Researcher: The target is the ArnR1-like winged helix-turn-helix domain-containing protein from Nitrososphaerota.

Target sequence: MAAVVISEHNPNTIVKILETALAGSGATVTKLIDKSHLTEYPDKLKIYLSILENHGLISYHKGDGAYRTTYKGMQFLRTYNRTIELLSNLEKDYK

Starting nanobody, numbered sequentially: QVQLQESGGGLVQAGGSLRLSCAASGNISSNNYMGWYRQAPGKEREFVAAILLFGSLDYADSVKGRFTISRDNAKNTVYLQMNSLKPEDTAVYYCASYYLLYWGQGTQVTVSS

The two are predicted to dock like this:
């Protein structure tokens, strides 16, 4: 399972990268650094992108110089959204 | 299943304003992501604005400073306030949820010069 590879990385950062690269015609590295809160750690973004691309969640489009979230990446986002929804429901019940 | 219904479109003169609404119904607890897209005749559907999972906002460069996306969680409705409208903004505007899985039927915006 991809959990071992992602265990060193913030899942919220992955979601921000995929959401940013889903919008419009995709996202340049500059936009991704800005939106993912990695301005101080540009090498860390490179690691995230390499992992996401290797697992087919994002793809690089040389013609545009931009990353685009793939269909598999959209499915990842939908699953994450459902998990957050379920956690939110548990918090309501706890109170 | 989520159903989305856009409203608020119409005919407006350049420089004018419109506010679009996207009302969500059905199993709406999955609707943390909401986006607006538009499609002009003969063109591909293009991104306009989105509210992302953690509440941050994203806009296409062509609409920054003129359009504002917002959400009213009590009404399960997302809005697109469109100011300083240009003829180039003429399109059918669609809302999308759940990372582009669900789409509304669209609302026409026509900006006359």
């Amino acid at each position: 399972m991809a959990a071992v590879v992602i265990s060193e990385h913030n899942p919220n950062t992955i979601v921000k990268i995929l959401e940013t690269a889903l919008a419009g015609s995709g996202a340049t590295v500059t936009k991704l650094i800005d939106k993912s809160h990695l301005t101080e750690y540009p090498d860390k973004l490179k690691i995230y992108l390499s992992i996401l691309e290797n697992h087919g969640l994002i793809s690089y489009h040389k013609g545009d110089g931009a990353y685009r979230t793939t269909y598999k990446g959209m499915q990842f986002l939908r699953t994450y959204n459902r998990t957050i929804e379920l956690l939110s429901n548990l918090e309501k019940d706890y109170k | 299943q989520v159903q989305l219904q856009e409203s608020g479109g119409g005919l407006v003169q350049a420089g004018g304003s419109l506010r679009l609404s996207c009302a969500a119904s059905g199993n709406i607890s999955s609707n943390n992501y909401m986006g607006w897209y538009r499609q002009a005749p003969g063109k591909e559907r293009e991104f306009v604005a989105a509210i992302l999972l953690f509440g941050s906002l994203d806009y296409a460069d062509s609409v920054k400073g003129r359009f504002t996306i917002s959400r009213d969680n009590a009404k399960n409705t997302v809005y697109l306030q469109m100011n300083s409208l240009k003829p180039e903004d003429t399109a059918v505007y669609y809302c999308a949820s759940y990372y582009l899985l669900y789409w509304g039927q669209g609302t026409q915006v026509t900006v006359s010069s």

Modeller: All structures and outcomes here are computed, and no affinity has been measured.

Researcher: The first candidate changes the binder's Ser30 to Lys in CDR1 and Leu52 to Val in CDR2. What do the original residues touch?

Modeller: Ser30 has no lasting contact, and Leu52 rests against target Glu19. The modelled interface deteriorates. Lys30 finds no partner and Val52 still meets Glu19, so the contacts leave the decline unexplained.

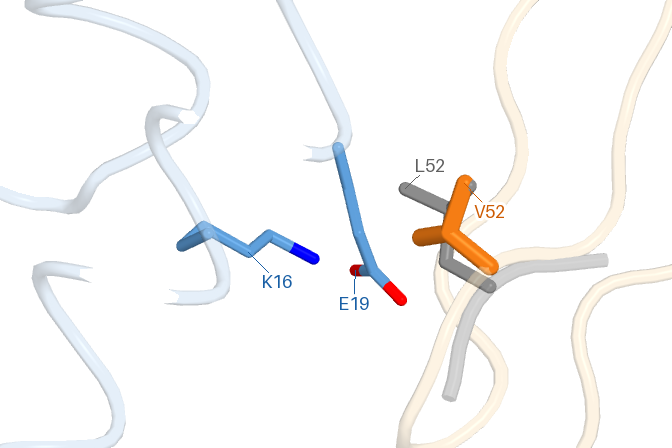
Leu52 to Val near target Lys16 and Glu19, with old side chains gray, new ones orange and target residues blue. In every panel, a dashed line is a polar contact in that particular model; the description keeps to bonds found in a majority of the models.

Researcher: What about Asn32 to Thr, Leu52 to Gly and, in CDR3, Leu100 to Gly?

Modeller: On the target, Asn32 hydrogen-bonds to Asn81, Leu52 meets Glu19, and Leu100 lies against Leu22 and Met74. The modelled interaction gets stronger, making this the best design so far. The new residues only graze the target, but binder Ser29 and Tyr33 gain backbone hydrogen bonds to Glu85 and Asn81. Smaller side chains may let the loops resettle.

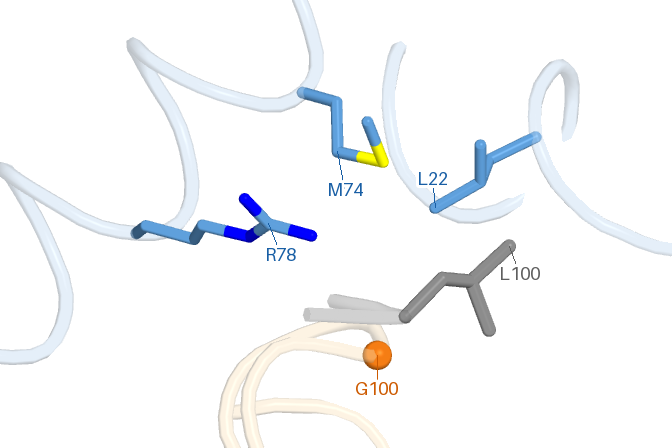
Leu100 to Gly near target Leu22, Met74 and Arg78.

Researcher: From there, Asn27 to Glu, Tyr99 to Asn and Gly100 to Phe?

Modeller: Asn27 and Gly100 make only glancing contact. Tyr99 hydrogen-bonds to target Glu19 and sits among Leu22, Leu77, Arg78 and Asn81. The set is computed to be very unfavorable, with no reliable binding pose. Asparagine is probably too short to replace that ring, though the other mutations may contribute.

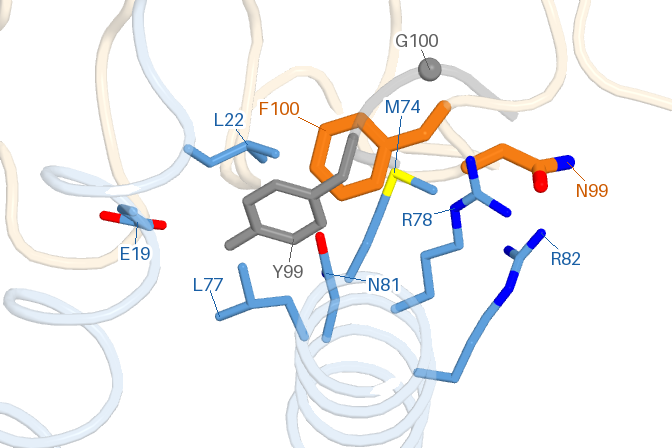
Tyr99 to Asn and Gly100 to Phe, overlaid on the earlier pose near target Glu19, Leu22 and Arg78.

Researcher: And Leu57 to Ile with Leu101 to Ile?

Modeller: Leu57's backbone bonds to target Lys35, and Leu101 leans on target Arg78. The pair is expected to reduce affinity. Both contacts survive, but binder Ser29 loses Glu85, perhaps because branching nearer the backbone shifts the fit.

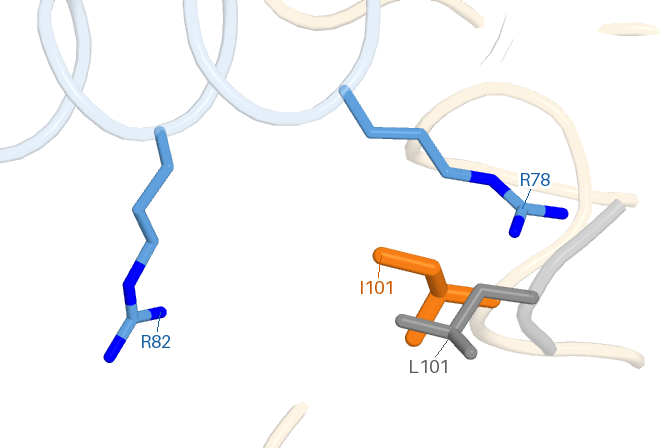
Leu101 to Ile near target Arg78 and Arg82.

Researcher: How about Thr32 to Arg and Tyr98 to Gly?

Modeller: Thr32 skims the target, while Tyr98 engages its Arg78, Asn81, Arg82 and Glu85. The modelled interface deteriorates sharply, and the binder cannot be placed with confidence. Glycine removes a well-connected ring, and arginine may be repelled by the target's arginines.

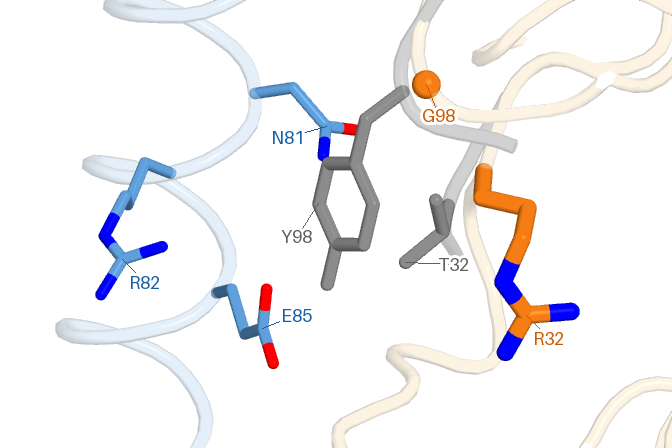
Tyr98 to Gly and Thr32 to Arg near target Asn81, Arg82 and Glu85.

Researcher: Ser29 to Asn together with Phe54 to Val?

Modeller: Ser29 holds target Glu85, and Phe54 covers target Asn12, Val15 and Tyr80. The modelled interaction gets weaker. Asn29 loses the backbone bond, and Val54 reaches only Asn12 and Lys16, likely too small to span the hydrophobic patch.

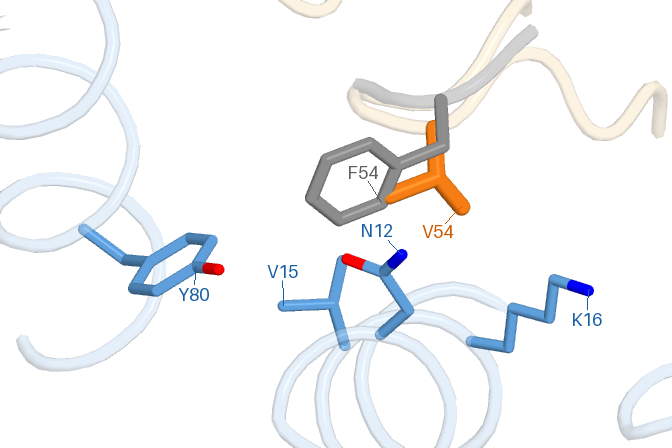
Phe54 to Val near target Asn12, Val15, Lys16 and Tyr80.

Researcher: What about Ser29 to Pro and Gly100 to Leu?

Modeller: Ser29's backbone bonds to target Glu85, and Gly100 brushes target Arg78. This candidate is expected to enhance affinity and becomes the best design so far. Pro29 makes little contact, but Leu100 regains Leu22 and Met74, and binder Thr32 bonds to Asn81. Restored hydrophobic packing or a stiffer CDR1 could be responsible.

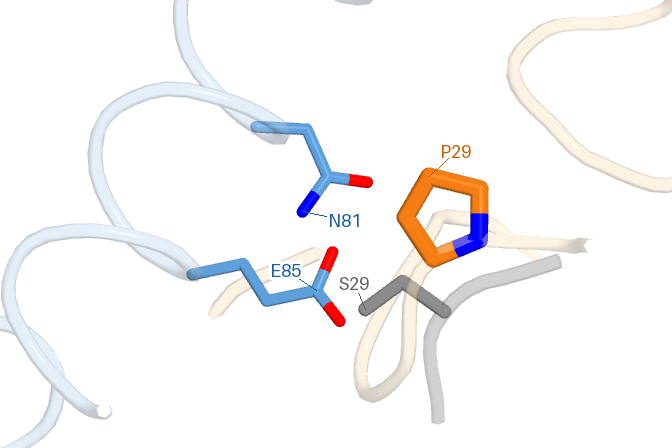
Ser29 to Pro near target Asn81 and Glu85, with the old binder overlaid on the new pose.

Researcher: On that design, Tyr98 to Val and Leu100 to Phe?

Modeller: Tyr98 packs against target Arg78 and Asn81 and hydrogen-bonds to Arg78, while Leu100 covers Leu22 and Met74. The pair is computed to be unfavorable. Val98 now meets Leu22 and Phe100 meets Arg78 and Arg82, suggesting that CDR3 shifts at the cost of its hydrogen bonds.

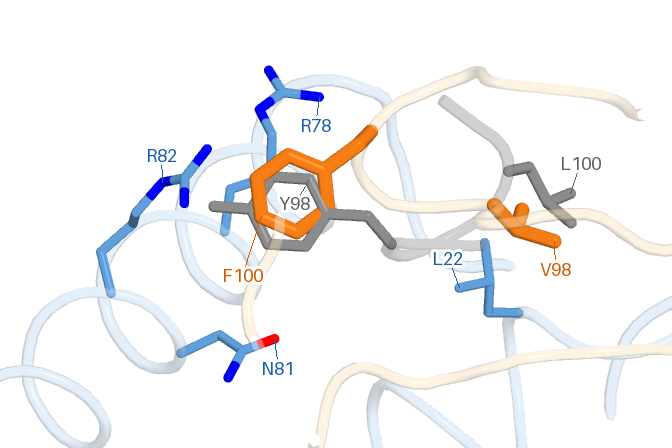
Tyr98 to Val and Leu100 to Phe near target Leu22 and Arg78, with the old binder overlaid on the new pose.

Researcher: Ser30 to Asn and Tyr33 to Glu?

Modeller: Ser30 is marginal, and Tyr33 lies against target Glu19 and Leu22. The modelled interaction gets much weaker, with no dependable pose. A carboxylate probably suits neither an acidic neighbor nor a hydrophobic one.

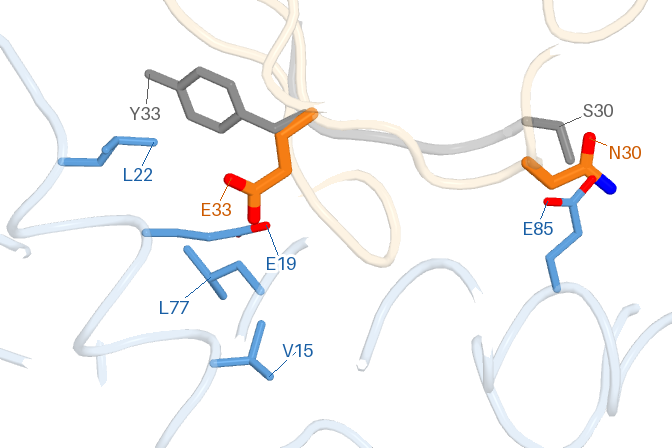
Tyr33 to Glu and Ser30 to Asn, overlaid on the earlier pose near target Glu19, Leu22 and Glu85.

Researcher: In CDR2, Leu53 to Tyr and Ser56 to Asn?

Modeller: Leu53 packs against target Tyr80 and bonds through its backbone to Glu19, which Ser56 just brushes. These mutations are expected to reduce affinity greatly. No convincing pose emerges, possibly because tyrosine overfills leucine's space.

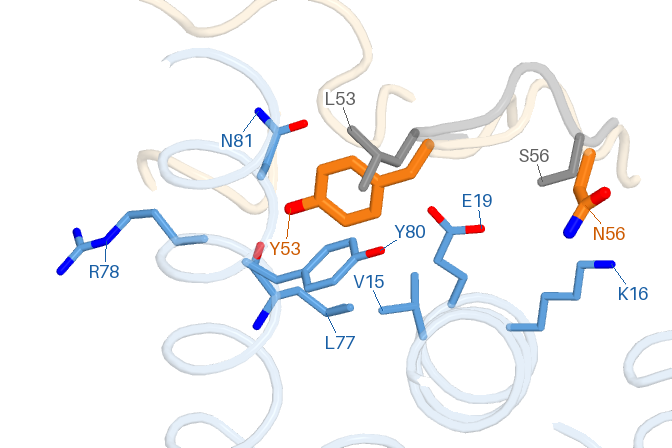
Leu53 to Tyr and Ser56 to Asn near target Glu19 and Tyr80.

Researcher: And Tyr98 to Arg, Tyr99 to Phe and Leu101 to Phe?

Modeller: All three originals contact target Arg78, and Tyr99 also bonds to Glu19. The modelled interface deteriorates badly, leaving the pose uncertain. Phenylalanine lacks the hydroxyl for Glu19, and Arg98 brings positive charge toward Arg78. Either could matter.

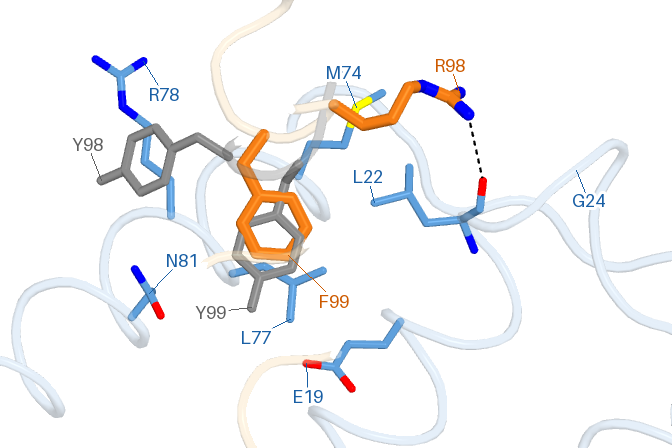
Tyr99 to Phe and Tyr98 to Arg near target Glu19, Leu22 and Arg78.

Researcher: What about Tyr33 to Met, Asp58 to Gly and Tyr98 to Arg?

Modeller: On the target, Tyr33 meets Glu19 and Leu22, Asp58 forms a salt bridge with Lys31, and Tyr98 holds Arg78 and Asn81. The combination is computed to be strongly unfavorable and yields no trustworthy pose. Losing two rings and a charge pair together may be too much.

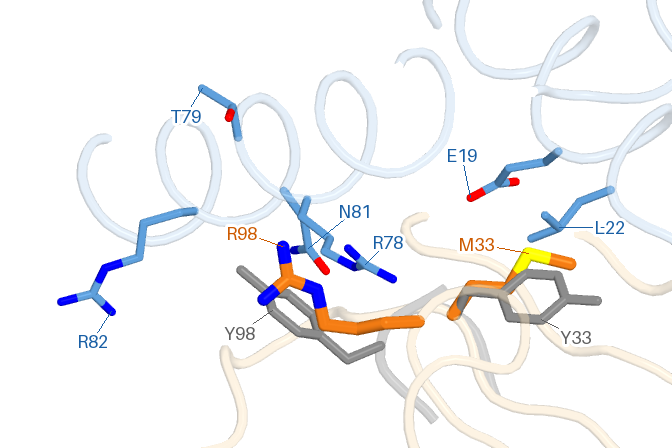
Tyr98 to Arg and Tyr33 to Met, overlaid on the earlier pose near target Glu19, Leu22 and Arg78.

Researcher: Tyr98 to Ser and Tyr99 to Pro?

Modeller: Both tyrosines pack against target Arg78 and bond to it through their backbones. The modelled interaction gets far weaker, without a settled pose. Both rings disappear, and proline cannot donate a backbone hydrogen bond, which plausibly undoes CDR3's grip.

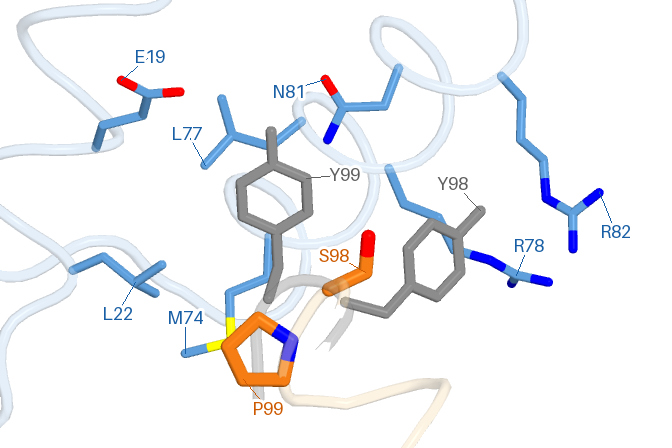
Tyr99 to Pro and Tyr98 to Ser near target Glu19, Arg78 and Asn81.

Researcher: Asp58 to Phe and Leu101 to Tyr?

Modeller: Asp58 pairs with target Lys31, and Leu101 rests on target Arg78. The modelled interface improves, so this is now the best design so far. Phe58 spreads over Glu19, Thr20, Ala23 and Lys35, and Tyr101 keeps Arg78, although binder Phe54 loses Tyr80. Broader packing may outweigh the salt bridge, but neither mutation appears alone.

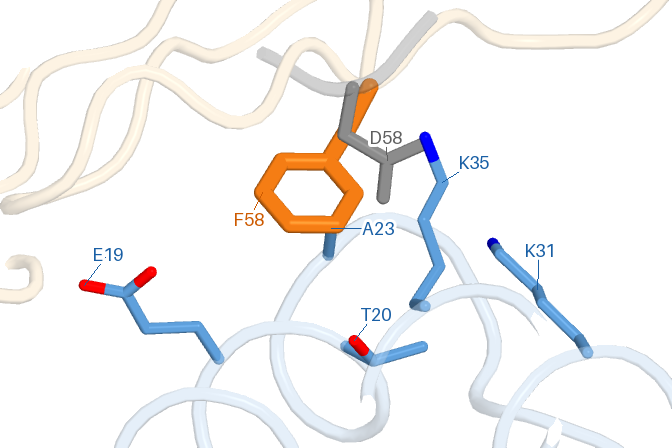
Asp58 to Phe near target Glu19, Thr20, Ala23, Lys31 and Lys35.

Researcher: Building on that, Pro29 to Ser, Asn31 to Gly and Tyr101 to Glu?

Modeller: On the target, Pro29 touches Asn81 and Arg82, Asn31's backbone bonds to Asn81, and Tyr101 lies on Arg78. The set is expected to reduce affinity. Ser29 bonds to Asn81 and Glu101 forms a salt bridge with Arg78, but Gly31 loses contact and binder Leu100 leaves Leu22. A more flexible CDR1 may offset the gains.

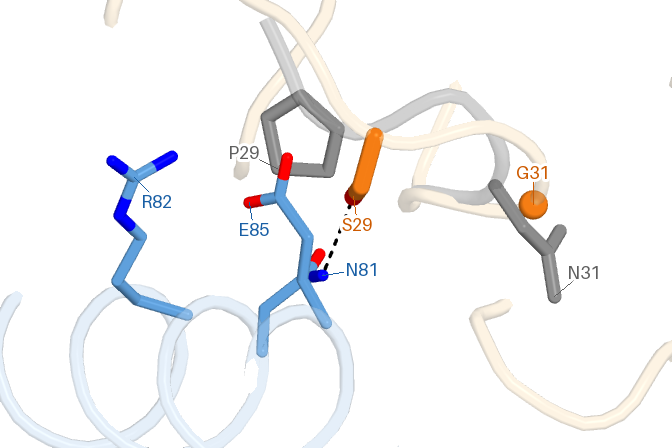
Pro29 to Ser and Asn31 to Gly near target Asn81, Arg82 and Glu85.

Researcher: Tyr33 to Leu, Leu53 to Ser and Phe58 to Ala?

Modeller: These residues surround target Glu19 and also reach Leu22, Tyr80 and Ala23, respectively. The modelled interface deteriorates greatly. Ser53 adds a hydrogen bond to Glu19 but gives up Tyr80, Leu33 loses Leu22, and Ala58 only skims Ala23. The extra bond apparently cannot repay so much lost packing.

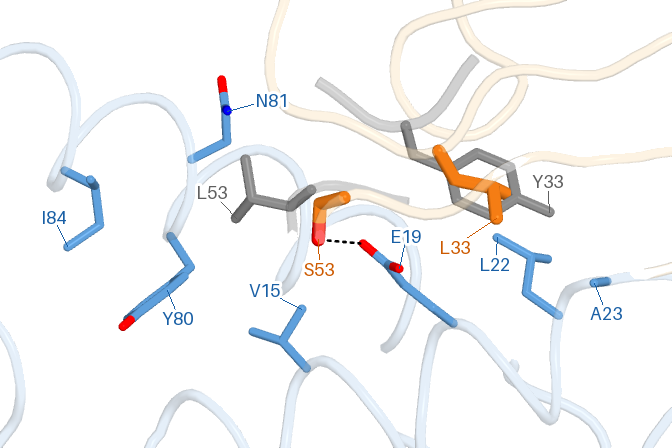
Leu53 to Ser and Tyr33 to Leu near target Glu19, Leu22 and Tyr80.

Researcher: How about Pro29 to Leu, Tyr33 to Glu and Phe54 to Glu?

Modeller: On the target, Pro29 meets Asn81 and Arg82, Tyr33 meets Glu19 and Leu22, and Phe54 meets Asn12 and Val15. The result is computed to be highly unfavorable, with no credible pose. The glutamates probably fare poorly against hydrophobic surface near Glu19.

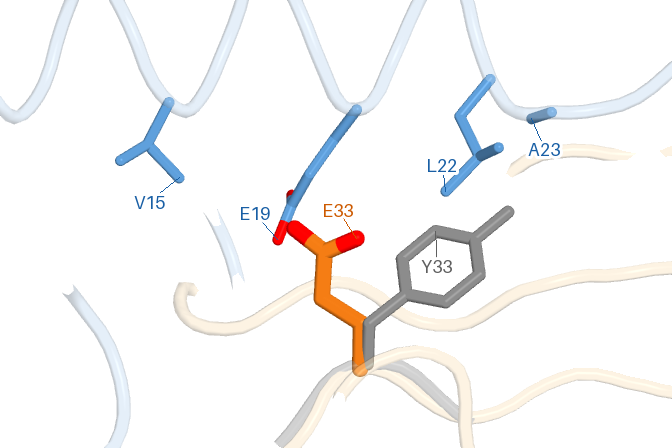
Tyr33 to Glu, overlaid on the earlier pose near target Val15, Glu19 and Leu22.

Researcher: And Pro29 to Gln, Tyr99 to Ala and Leu100 to Tyr?

Modeller: Pro29 touches target Asn81 and Arg82, Tyr99 bridges target Glu19 and Arg78, and Leu100 covers Leu22 and Met74. The modelled interaction gets much weaker. Gln29 meets Glu85, Ala99 keeps only its backbone bond to Arg78, Tyr100 has no stable contact, and binder Tyr98 loses Arg78. Removing the central ring likely loosens the whole loop.

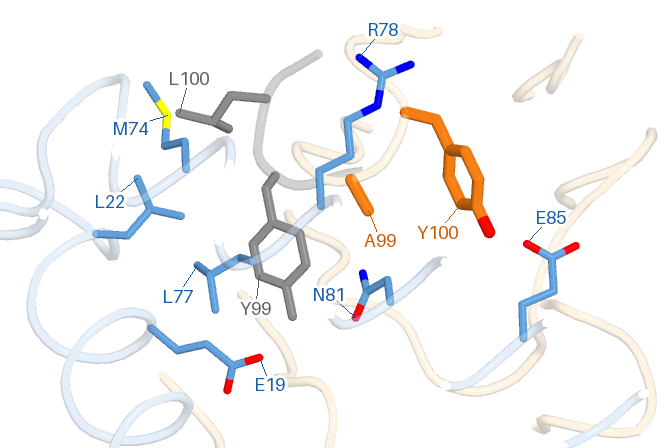
Tyr99 to Ala and Leu100 to Tyr near target Glu19, Leu22, Met74 and Arg78.

Researcher: Which design comes out best overall?

Modeller: The one carrying Ser29 to Pro, Asn32 to Thr, Leu52 to Gly, Asp58 to Phe and Leu101 to Tyr. Its interface is confidently predicted and computed to be far more favorable than the starting one.

Final sequence: QVQLQESGGGLVQAGGSLRLSCAASGNIPSNTYMGWYRQAPGKEREFVAAIGLFGSLFYADSVKGRFTISRDNAKNTVYLQMNSLKPEDTAVYYCASYYLYYWGQGTQVTVSS

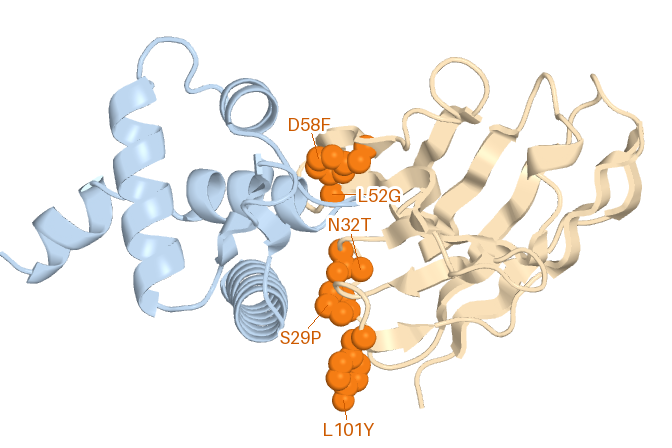
The final complex, with the target pale blue, the binder pale orange and changed side chains as orange spheres.

Researcher: What does this target want from a binder?

Modeller: The predictions favor aromatic and hydrophobic side chains against its helices, though mutations came in groups, so individual roles are inferred. The binder's Tyr99 bonds to target Glu19 and packs near Leu22 and Leu77, Tyr98 holds Arg78, Asn81 and Arg82, and Tyr33 covers Glu19 and Leu22. Around them, the favored binder has leucines at 53 and 100, rings at 54, 58 and 101, glycine at 52, and a CDR1 with Pro29 and Thr32 facing target Asn81.

The predictions disfavor replacing the three central tyrosines, placing acids near target Glu19 or arginines near its Arg78 and Arg82, putting rings at binder position 100, and trading broad packing for a lone polar contact.